# Tuning a helical minibinder against a carbohydrate kinase

The target is a carbohydrate kinase from Micrococcales, possibly a single domain of it, and the starting design is a 79-residue minibinder. All structures and outcomes here are computational predictions, not laboratory measurements.

Target sequence: MTTLVIGEALIDIVATPDAPDRYAPGGAPANVALGLGRLGDEVALLTDLGNDFHGGFVLSHLRASNVTVHASPQGATSTARATLSADGSAEYDFHLRWNPDPTPVKDERWEALHIGSIAAFLSPGAATIDDLLDDHRASTRLVTFDPNIRPTIIGGHAAALARFEELAARVDVLKLSDVDADWLYPDLAEEAQVDRLLGLGPDLVAMTRGGEGAILATASARVRVASARVDVADTIGAGDTFMVSLIHDLHAATSAVSDLGIAELTSLGDMASALAGITVGRIGADLPWAADLTN

Starting design: MEPEELAERAEELMEEIDEIQEEAAELAEEFAEAAAEVGQSDPDLHRRLLSIVNMLNQFIENLQQLKEKMQEFKERVEQ

In silico complex, binder last:
């Protein structure tokens, strides 16, 4: 049972005056792949990494979590740099490259596909996602999408909205935050946003709302689930963990996503909230292992 | 010490750092393989192995930053 995640991996850099930089592997798709590997799924990541120390860091981090990584090195590994000022403010600088080589994954059969984040919007690799969907959509039981909107990176609102809606029409499961939904549809109230998103084509929409929990909706059922009640250490990776839980549970299920009723949606959302709660109780994007789920 | 002599010593140090970075990268891969093999069977050992992988990679990155600063110094002196 194999899942392909397609998207960026990068090094997050935190720079402060008069101190060495701090480096950490990042990228929402890379975190999703990492979380799936930690839960025991057979997972591959198609990504774009350089043949450099940044790329080596990302590779060893992912492989240590049982992720198969396909990267054909050209150029430098992507970076996201936060420069901290004495007053606590941060300046952000991104050096992004997204041009993956799909050759290692193109002729494989994938039971699940996950797309989203910067990779879904950034040329030329966005076209690679389109090509892989063209080739694999009909034969793939579960296709999931998390746009993870980064407004400063993905260009103008009209073009980004059009791209988002095009992709949403091609997937089975759309997960996004209330912040993403507000950015995409600032003039719609929450329930109208969910209705709009379902109308695009996905069988399931999951909208996360931070401490207010999440909404999970199909054409025939809609539920609200509470967030986990935990002491929050760091919110990094919470959304990615929520996505991991959805993929893991839906991949294991034999039922069609469109057939999920209130009880199944509630169970799905409660598990995703519980997993995200584990991650927010930790520093950094330290997504849970399967062992963390057993008492 | 004269700047030209310091530039020569910086170049020698950068060569030593290259060797250290290569060894540290090899170790990071070995520890990552061990972590993958341990997997969920021993979560405490796995977390310890992952910590070493992350520390080795952090060390490699900081050495790279130091090399960049010494290279800038050497270029300034050799103008």
């Amino acid at each position: 049972m194999t899942t392909l995640v397609i998207g960026e991996a990068l090094i997050d850099i935190v720079a402060t005056p008069d101190a060495p930089d701090r480096y950490a592997p990042g990228g929402a798709p890379a975190n999703v792949a990492l979380g799936l590997g930690r839960l025991g799924d057979e997972v591959a990541l198609l990504t774009d990494l350089g043949n450099d120390f940044h790329g080596g860091f990302v590779l060893s981090h992912l492989r240590a979590s049982n992720v198969t990584v396909h990267a054909s090195p050209q150029g430098a590994t992507s970076t996201a740099r936060a420069t901290l000022s004495a007053d606590g403010s941060a300046e952000y600088d991104f050096h992004l490259r997204w041009n993956p080589d799909p050759t290692p994954v193109k002729d494989e059969r994938w039971e699940a596909l996950h797309i989203g984040s910067i990779a879904a919007f950034l040329s030329p690799g966005a076209a690679t996602i389109d090509d892989l969907l063209d080739d694999h959509r009909a034969s793939t039981r579960l296709v999931t999408f998390d746009p993870n909107i980064r407004p400063t990176i993905i260009g103008g609102h009209a073009a980004a909205l059009a791209r988002f809606e095009e992709l949403a029409a091609r997937v089975d499961v759309l997960k996004l935050s209330d912040v993403d939904a507000d950015w995409l549809y600032p003039d719609l109230a929450e329930e109208a946003q969910v209705d709009r998103l379902l109308g695009l084509g996905p069988d399931l929409v999951a909208m996360t709302r931070g401490g207010e929990g999440a909404i999970l909706a199909t054409a025939s059922a809609r539920v609200r689930v509470a967030s986990a009640r935990v002491d929050v250490a760091d919110t990094i990776g919470a959304g990615d963990t929520f996505m991991v839980s959805l993929i893991h549970d839906l991949h294991a299920a034999t039922s069609a996503v469109s057939d999920l009723g209130i009880a199944e949606l509630t169970s799905l959302g409660d598990m995703a909230s519980a997993l995200a709660g584990i991650t927010v109780g930790r520093i950094g994007a330290d997504l849970p292992w399967a062992a963390d789920l057993t008492n | 010490m004269e700047p030209e002599e310091l530039a020569e010593r910086a170049e020698e140090l950068m060569e030593e750092i290259d060797e250290i970075q290569e060894e540290a990268a090899e170790l990071a891969e070995e520890f990552a393989e061990a972590a993958a093999e341990v997997g969920q069977s021993d979560p405490d050992l796995h977390r310890r192995l992952l910590s070493i992988v992350n520390m080795l990679n952090q060390f490699i990155e900081n050495l790279q930053q130091l090399k960049e600063k010494m290279q800038e110094f050497k270029e300034r002196v050799e103008q």

The binder presents two helices. On helix 1, Q21, A32 and A35 rest against target F53, S60 and A64, respectively. Helix 2 supplies most of the interface. At one end, binder P43 and H46 meet target A291 and W289. Further along, binder N57 and E61 hydrogen-bond to target S60 and H54, while binder Q58 and Q65 reach target Y23 and D21.

Each round makes several swaps in the binder and compares the result with the current lead, initially the starting design.

## Round 1

The swaps A32→I, L50→V, Q58→R and N62→A give a design that ranks far worse. It has no reliable pose, so its new contacts are unknown. Binder A32 sits against target S60, where a branched isoleucine may not fit, and arginine could disturb the hydrogen bond from binder Q58 to the target Y23 backbone. Binder L50 and N62 only graze the target.

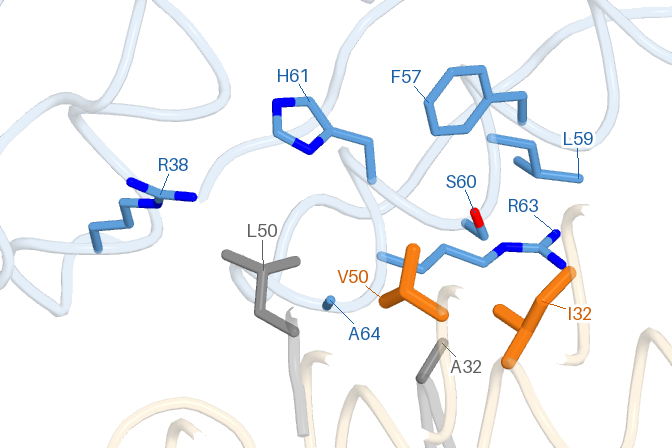
A32→I and L50→V near target R38, S60, H61 and A64, with old side chains gray, new ones orange and target residues blue. Dashes in these pictures mark polar contacts in a single prediction; the text follows the consensus of the predictions, so the two can differ.

## Round 2

H46→W, N57→L and Q58→Y together are predicted to be strongly deleterious, and the binder cannot be placed with confidence. The original residues hydrogen-bond to the target's A64 backbone, S60 and Y23 backbone, respectively. Exchanging all of them for greasier side chains plausibly removes polar anchors that hold helix 2 in register.

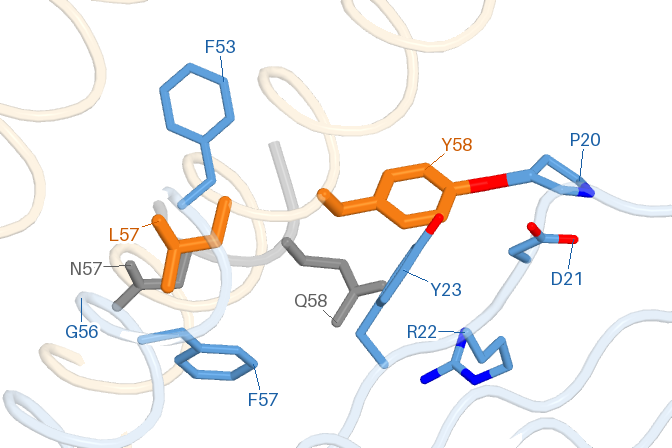
Q58→Y and N57→L beside target D21, Y23, F53 and F57.

## Round 3

With A35→R, R47→H and E61→D, the design badly underperforms in silico. No dependable pose emerges. Binder E61 lies against target Y23, H54 and F57, and aspartate, one carbon shorter, may fall short of them. A long arginine could also crowd the spot where binder A35 meets target A64.

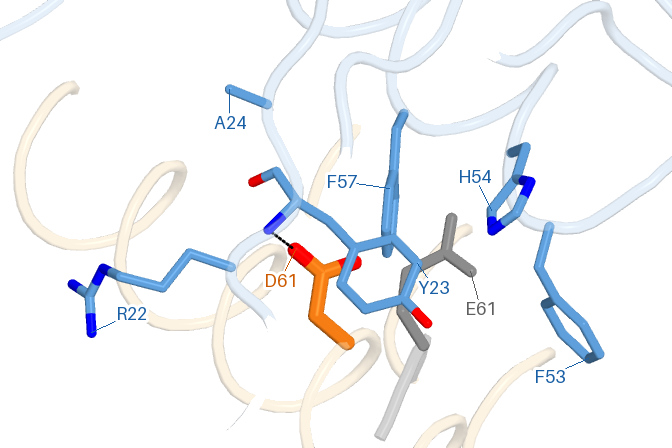
E61→D among target Y23, F53, H54 and F57.

## Round 4

E61→R and Q65→F are expected to reduce affinity sharply. The model finds no convincing placement. Arginine reverses the charge of a binder residue that hydrogen-bonds to target H54, and phenylalanine cannot reproduce the hydrogen bonds from binder Q65 to target D21. Either could contribute.

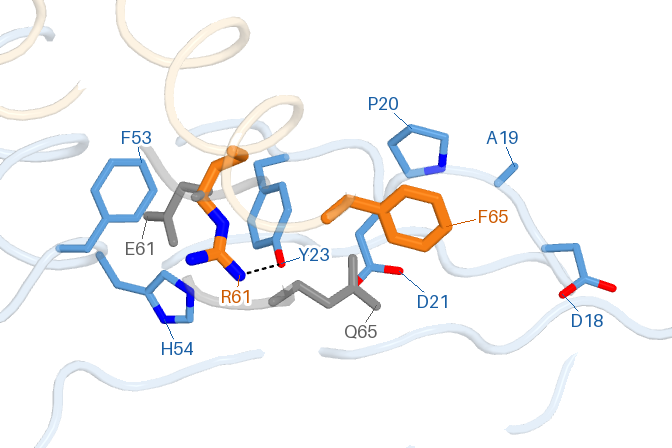
E61→R and Q65→F near target D21, Y23, F53 and H54.

## Round 5

Q21→L, Q64→K and Q65→M rank far below the current lead, and the pose is again uncertain. Binder Q21 contacts target F53, binder Q64 brushes it, and binder Q65 bonds to target D21. Leucine would seem a reasonable neighbor for an aromatic ring, so the old contacts offer no clear explanation.

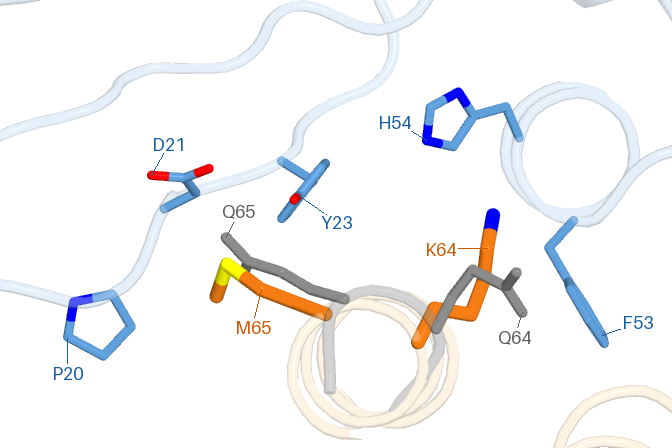
Q65→M and Q64→K near target D21, Y23 and F53.

## Round 6

The pair N57→H and Q65→R outperforms the starting design in silico and becomes the current lead. Binder H57 keeps the asparagine's hydrogen bond to target S60 and its contact with F57, while also lying against target G56 and S60. A ring that can both pack and hydrogen-bond seems suited to this partly polar helix face.

Binder R65 gives up the bonds to target D21 and approaches the like-charged target R81. That makes histidine the likelier source of the gain, though neither swap is tested alone.

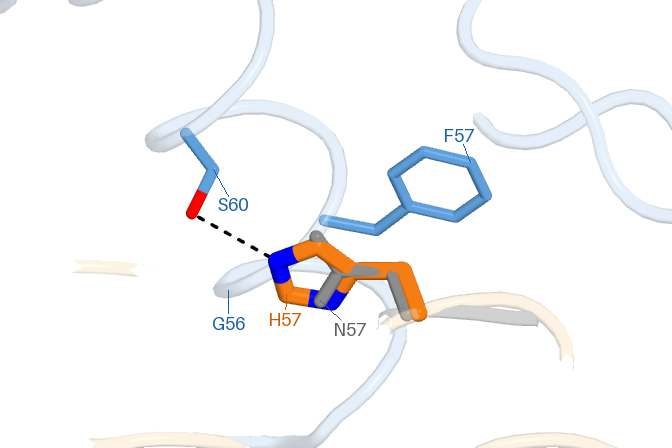
N57→H against target G56, F57 and S60.

## Round 7

Combining Q40→L, Q58→D and E61→M is expected to make a much weaker binder. Binder L40 touches target W289 where glutamine touched A290. Binder D58 still bonds to the target Y23 backbone but stops packing against that residue. Binder M61 keeps the contacts with target Y23, F53 and H54, without glutamate's hydrogen bonds.

Elsewhere, new contacts form with target F53 and F57, but binder H57 loses its bond to target S60. The interface appears to shift, and no single swap can be blamed.

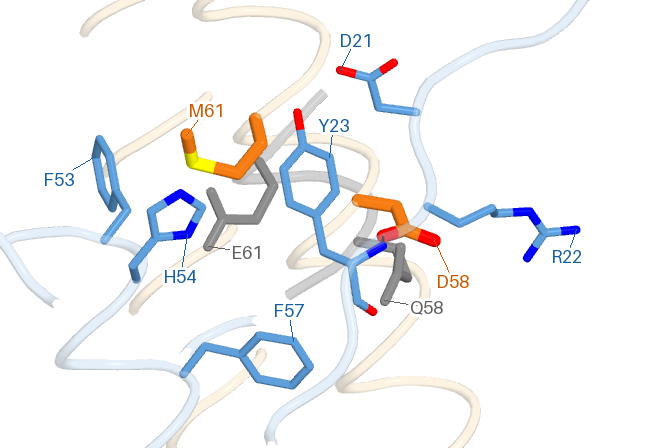
E61→M and Q58→D near target D21, Y23, F53, H54 and F57.

## Round 8

H46→Y and R47→W prove heavily deleterious in the prediction, leaving no trustworthy pose. Binder H46 rests on target W289, and binder R47 lies just within reach of target D292. Larger aromatics may overfill this end of the site, and tryptophan removes a positive charge near an acidic residue.

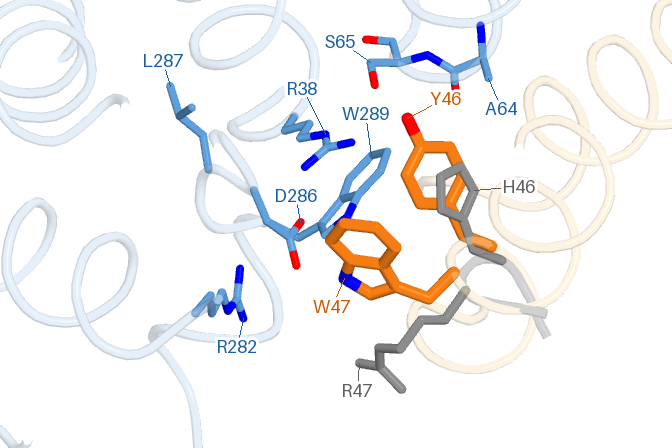
H46→Y and R47→W, laid onto the earlier design's pose, near target R38, A64, R282 and W289.

## Round 9

E37→M, N54→F and Q58→N rank better, and all are carried forward. Binder N54 only skims target F57 and H61, whereas phenylalanine packs against both and against target P25. Covering these ring-shaped side chains with a nonpolar surface is a plausible source of the gain. Binder N58 preserves glutamine's hydrogen bond and packing at target Y23, and binder position 37 has no lasting target contact before or after.

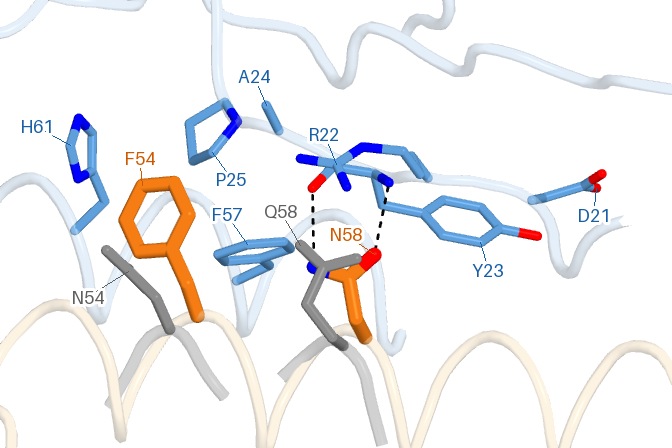
Q58→N and N54→F beside target Y23, P25, F57 and H61.

## Round 10

A variant with Q21→V, A35→T, N58→W and N62→F underperforms by a wide margin in silico. Its placement is unresolved. In the current lead, binder N58 and N62 hydrogen-bond to the backbone of target Y23 and D21, and bulky aromatics probably suit those exposed backbone groups poorly. The helix 1 swaps, facing target F53 and A64, may also contribute.

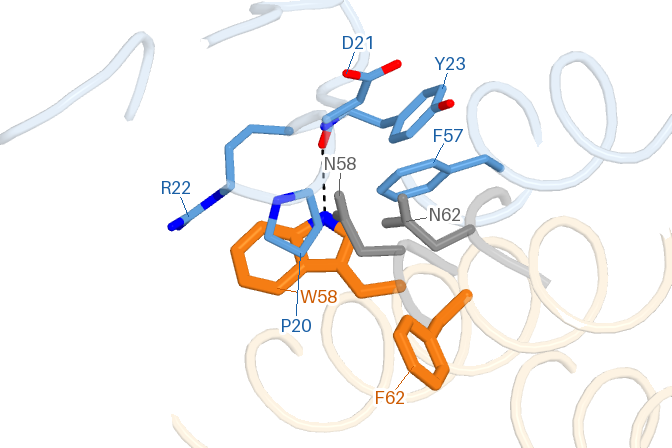
N58→W and N62→F near target P20, D21 and Y23.

## Round 11

The set A35→V, F54→Y, I60→D and E61→I is expected to cut affinity substantially. Binder D60 still touches target F53, so a charge now sits against a nonpolar ring, probably at a cost. Binder I61 retains its neighbors but cannot hydrogen-bond to target H54, and binder Y54 trades packing on target H61 for a hydrogen bond.

Binder V35 settles against target A64, and binder R47 gains a salt bridge to target D292. Added contacts do not guarantee a better design.

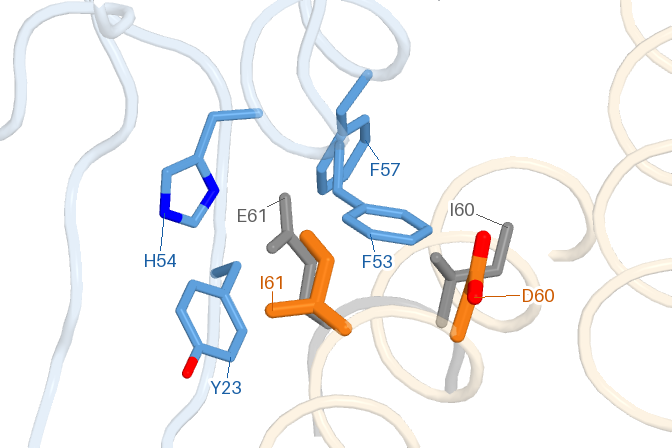
E61→I and I60→D against target Y23, F53, H54 and F57.

## Round 12

After Q40→E and E61→K, the design ranks far worse. No pose can be assigned reliably. Glutamate puts a charge where binder Q40 touches target W289, and lysine puts a positive charge among target Y23, F53 and H54. Together with round 4, this suggests that binder position 61 is a poor home for a cation, though both tests include another swap.

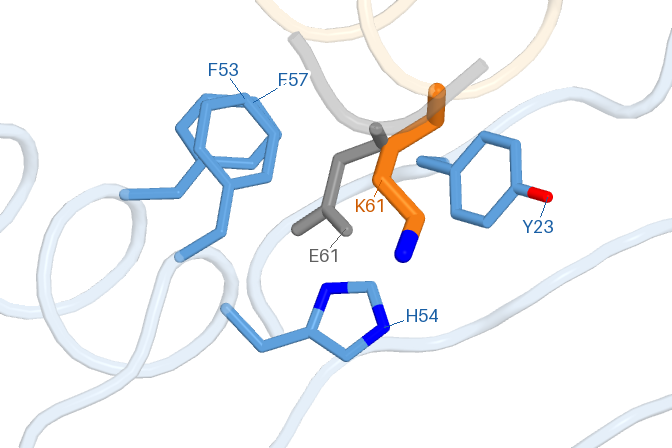
E61→K among target Y23, F53, H54 and F57.

## Round 13

A25→V, L49→I, I60→A and E61→M are expected to enhance affinity, and this variant takes over as the current lead. Binder V25 reaches target F53, with which alanine had no consistent contact, and binder A60 still touches that ring despite being smaller. Binder position 49 stays out of the interface.

Binder M61 gives up the hydrogen bonds to target H54 but nestles among target Y23, F53, H54 and F57. A flexible, nonpolar chain plausibly suits this aromatic cluster. The same swap appears in round 7, so its value may depend on its companions, or other swaps may drive both results.

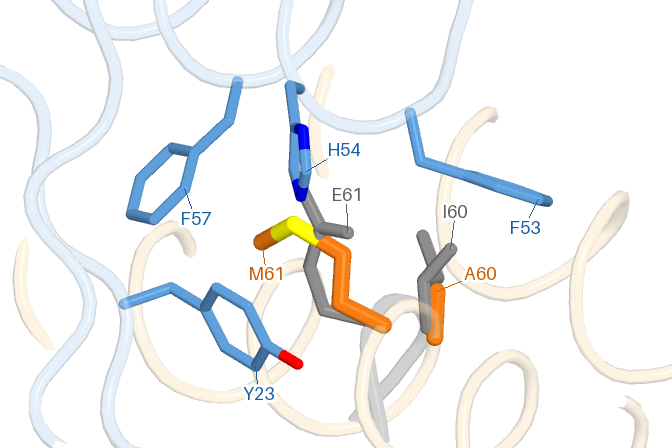
E61→M and I60→A against target Y23, F53, H54 and F57.

## Round 14

A35→G and A36→G are predicted to be neutral and are not kept. Binder position 35 grazes target A64 either way. Binder G36 exchanges alanine's packing on that residue for backbone hydrogen bonds to target A64 and N66, while binder H46 gains one to target W289. Glycine's tendency to destabilize helices may offset these bonds.

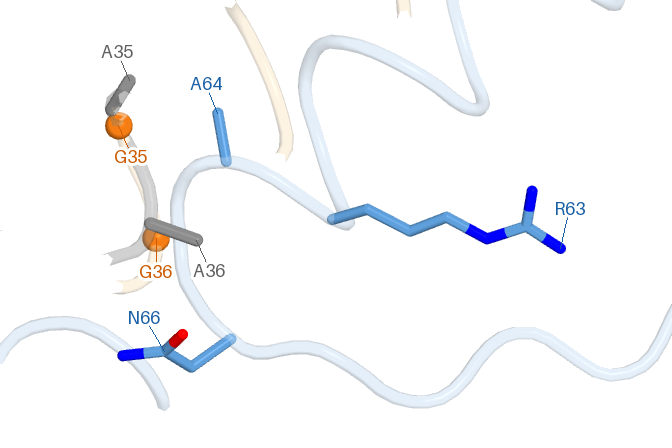
A36→G and A35→G near target R63, A64 and N66.

## Round 15

P43→W with F54→Q yields what is expected to be a far weaker binder. Binder P43 fits against target W289 and A291, but tryptophan only brushes A291. Binder Q54 keeps target F57 while losing P25 and H61, and binder L50 also loses target H61. Thinner packing in both regions probably explains the drop, consistent with the reading of round 9.

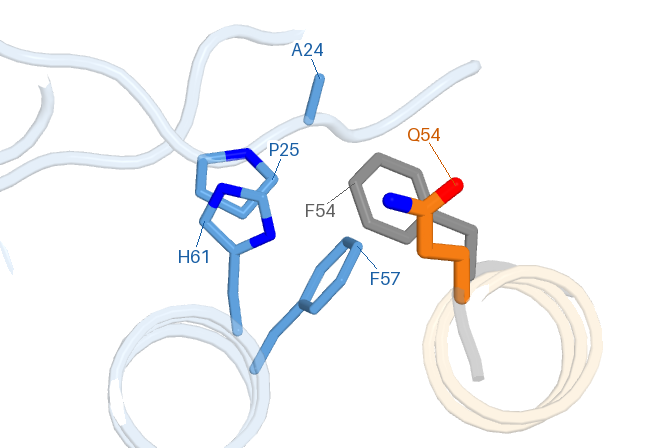
F54→Q beside target P25, F57 and H61.

## Round 16

P3→L, A24→V and A36→G leave the ranking essentially unchanged, and the current lead stands. Binder positions 3 and 24 make no sustained target contact. Binder G36 now only skims target R63, A64 and N66, without the bonds seen in round 14, which suggests that alanine's packing here is dispensable.

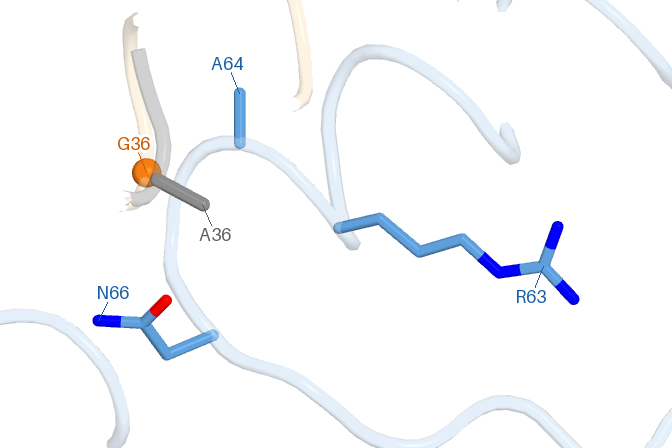
A36→G near target R63, A64 and N66.

## The final design

The best design comes from round 13. It ranks far better than the start, with a confidently predicted interface, and carries A25→V, E37→M, L49→I, N54→F, N57→H, Q58→N, I60→A, E61→M and Q65→R.

Final sequence: MEPEELAERAEELMEEIDEIQEEAVELAEEFAEAAAMVGQSDPDLHRRILSIVFMLHNFAMNLQRLKEKMQEFKERVEQ

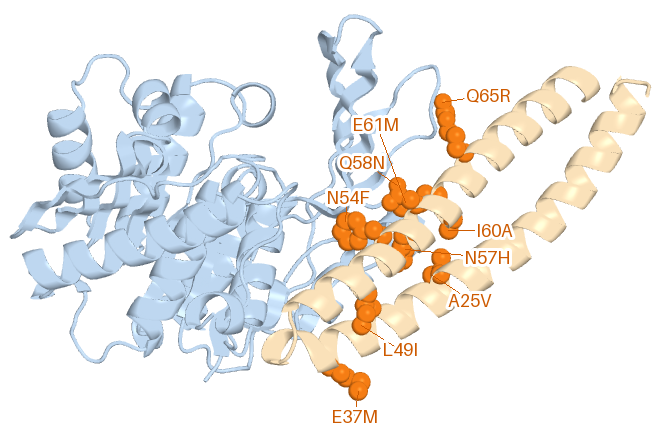
The whole final complex, with the target pale blue, the binder pale orange and side chains that differ from the start as orange spheres.

## What this target wants

The predictions favor nonpolar coverage of the target's aromatic patch: phenylalanine at binder position 54 against target P25, F57 and H61, methionine at 61 among target Y23, F53, H54 and F57, and valine at 25 and alanine at 60 against target F53.

They also favor compact hydrogen-bonding side chains around that patch: histidine at binder position 57 for target S60, and asparagine at 58 and 62 for the target Y23 and D21 backbone. At the far end, the best design retains binder Q40, P43 and H46 against target W289, with binder R47 paired to target D292.

The predictions argue against large aromatics at binder positions 43, 46, 47, 58 and 62, aspartate at 58, 60 or 61, and positive charge at 61. Because swaps always come in groups, these preferences are inferences rather than isolated effects.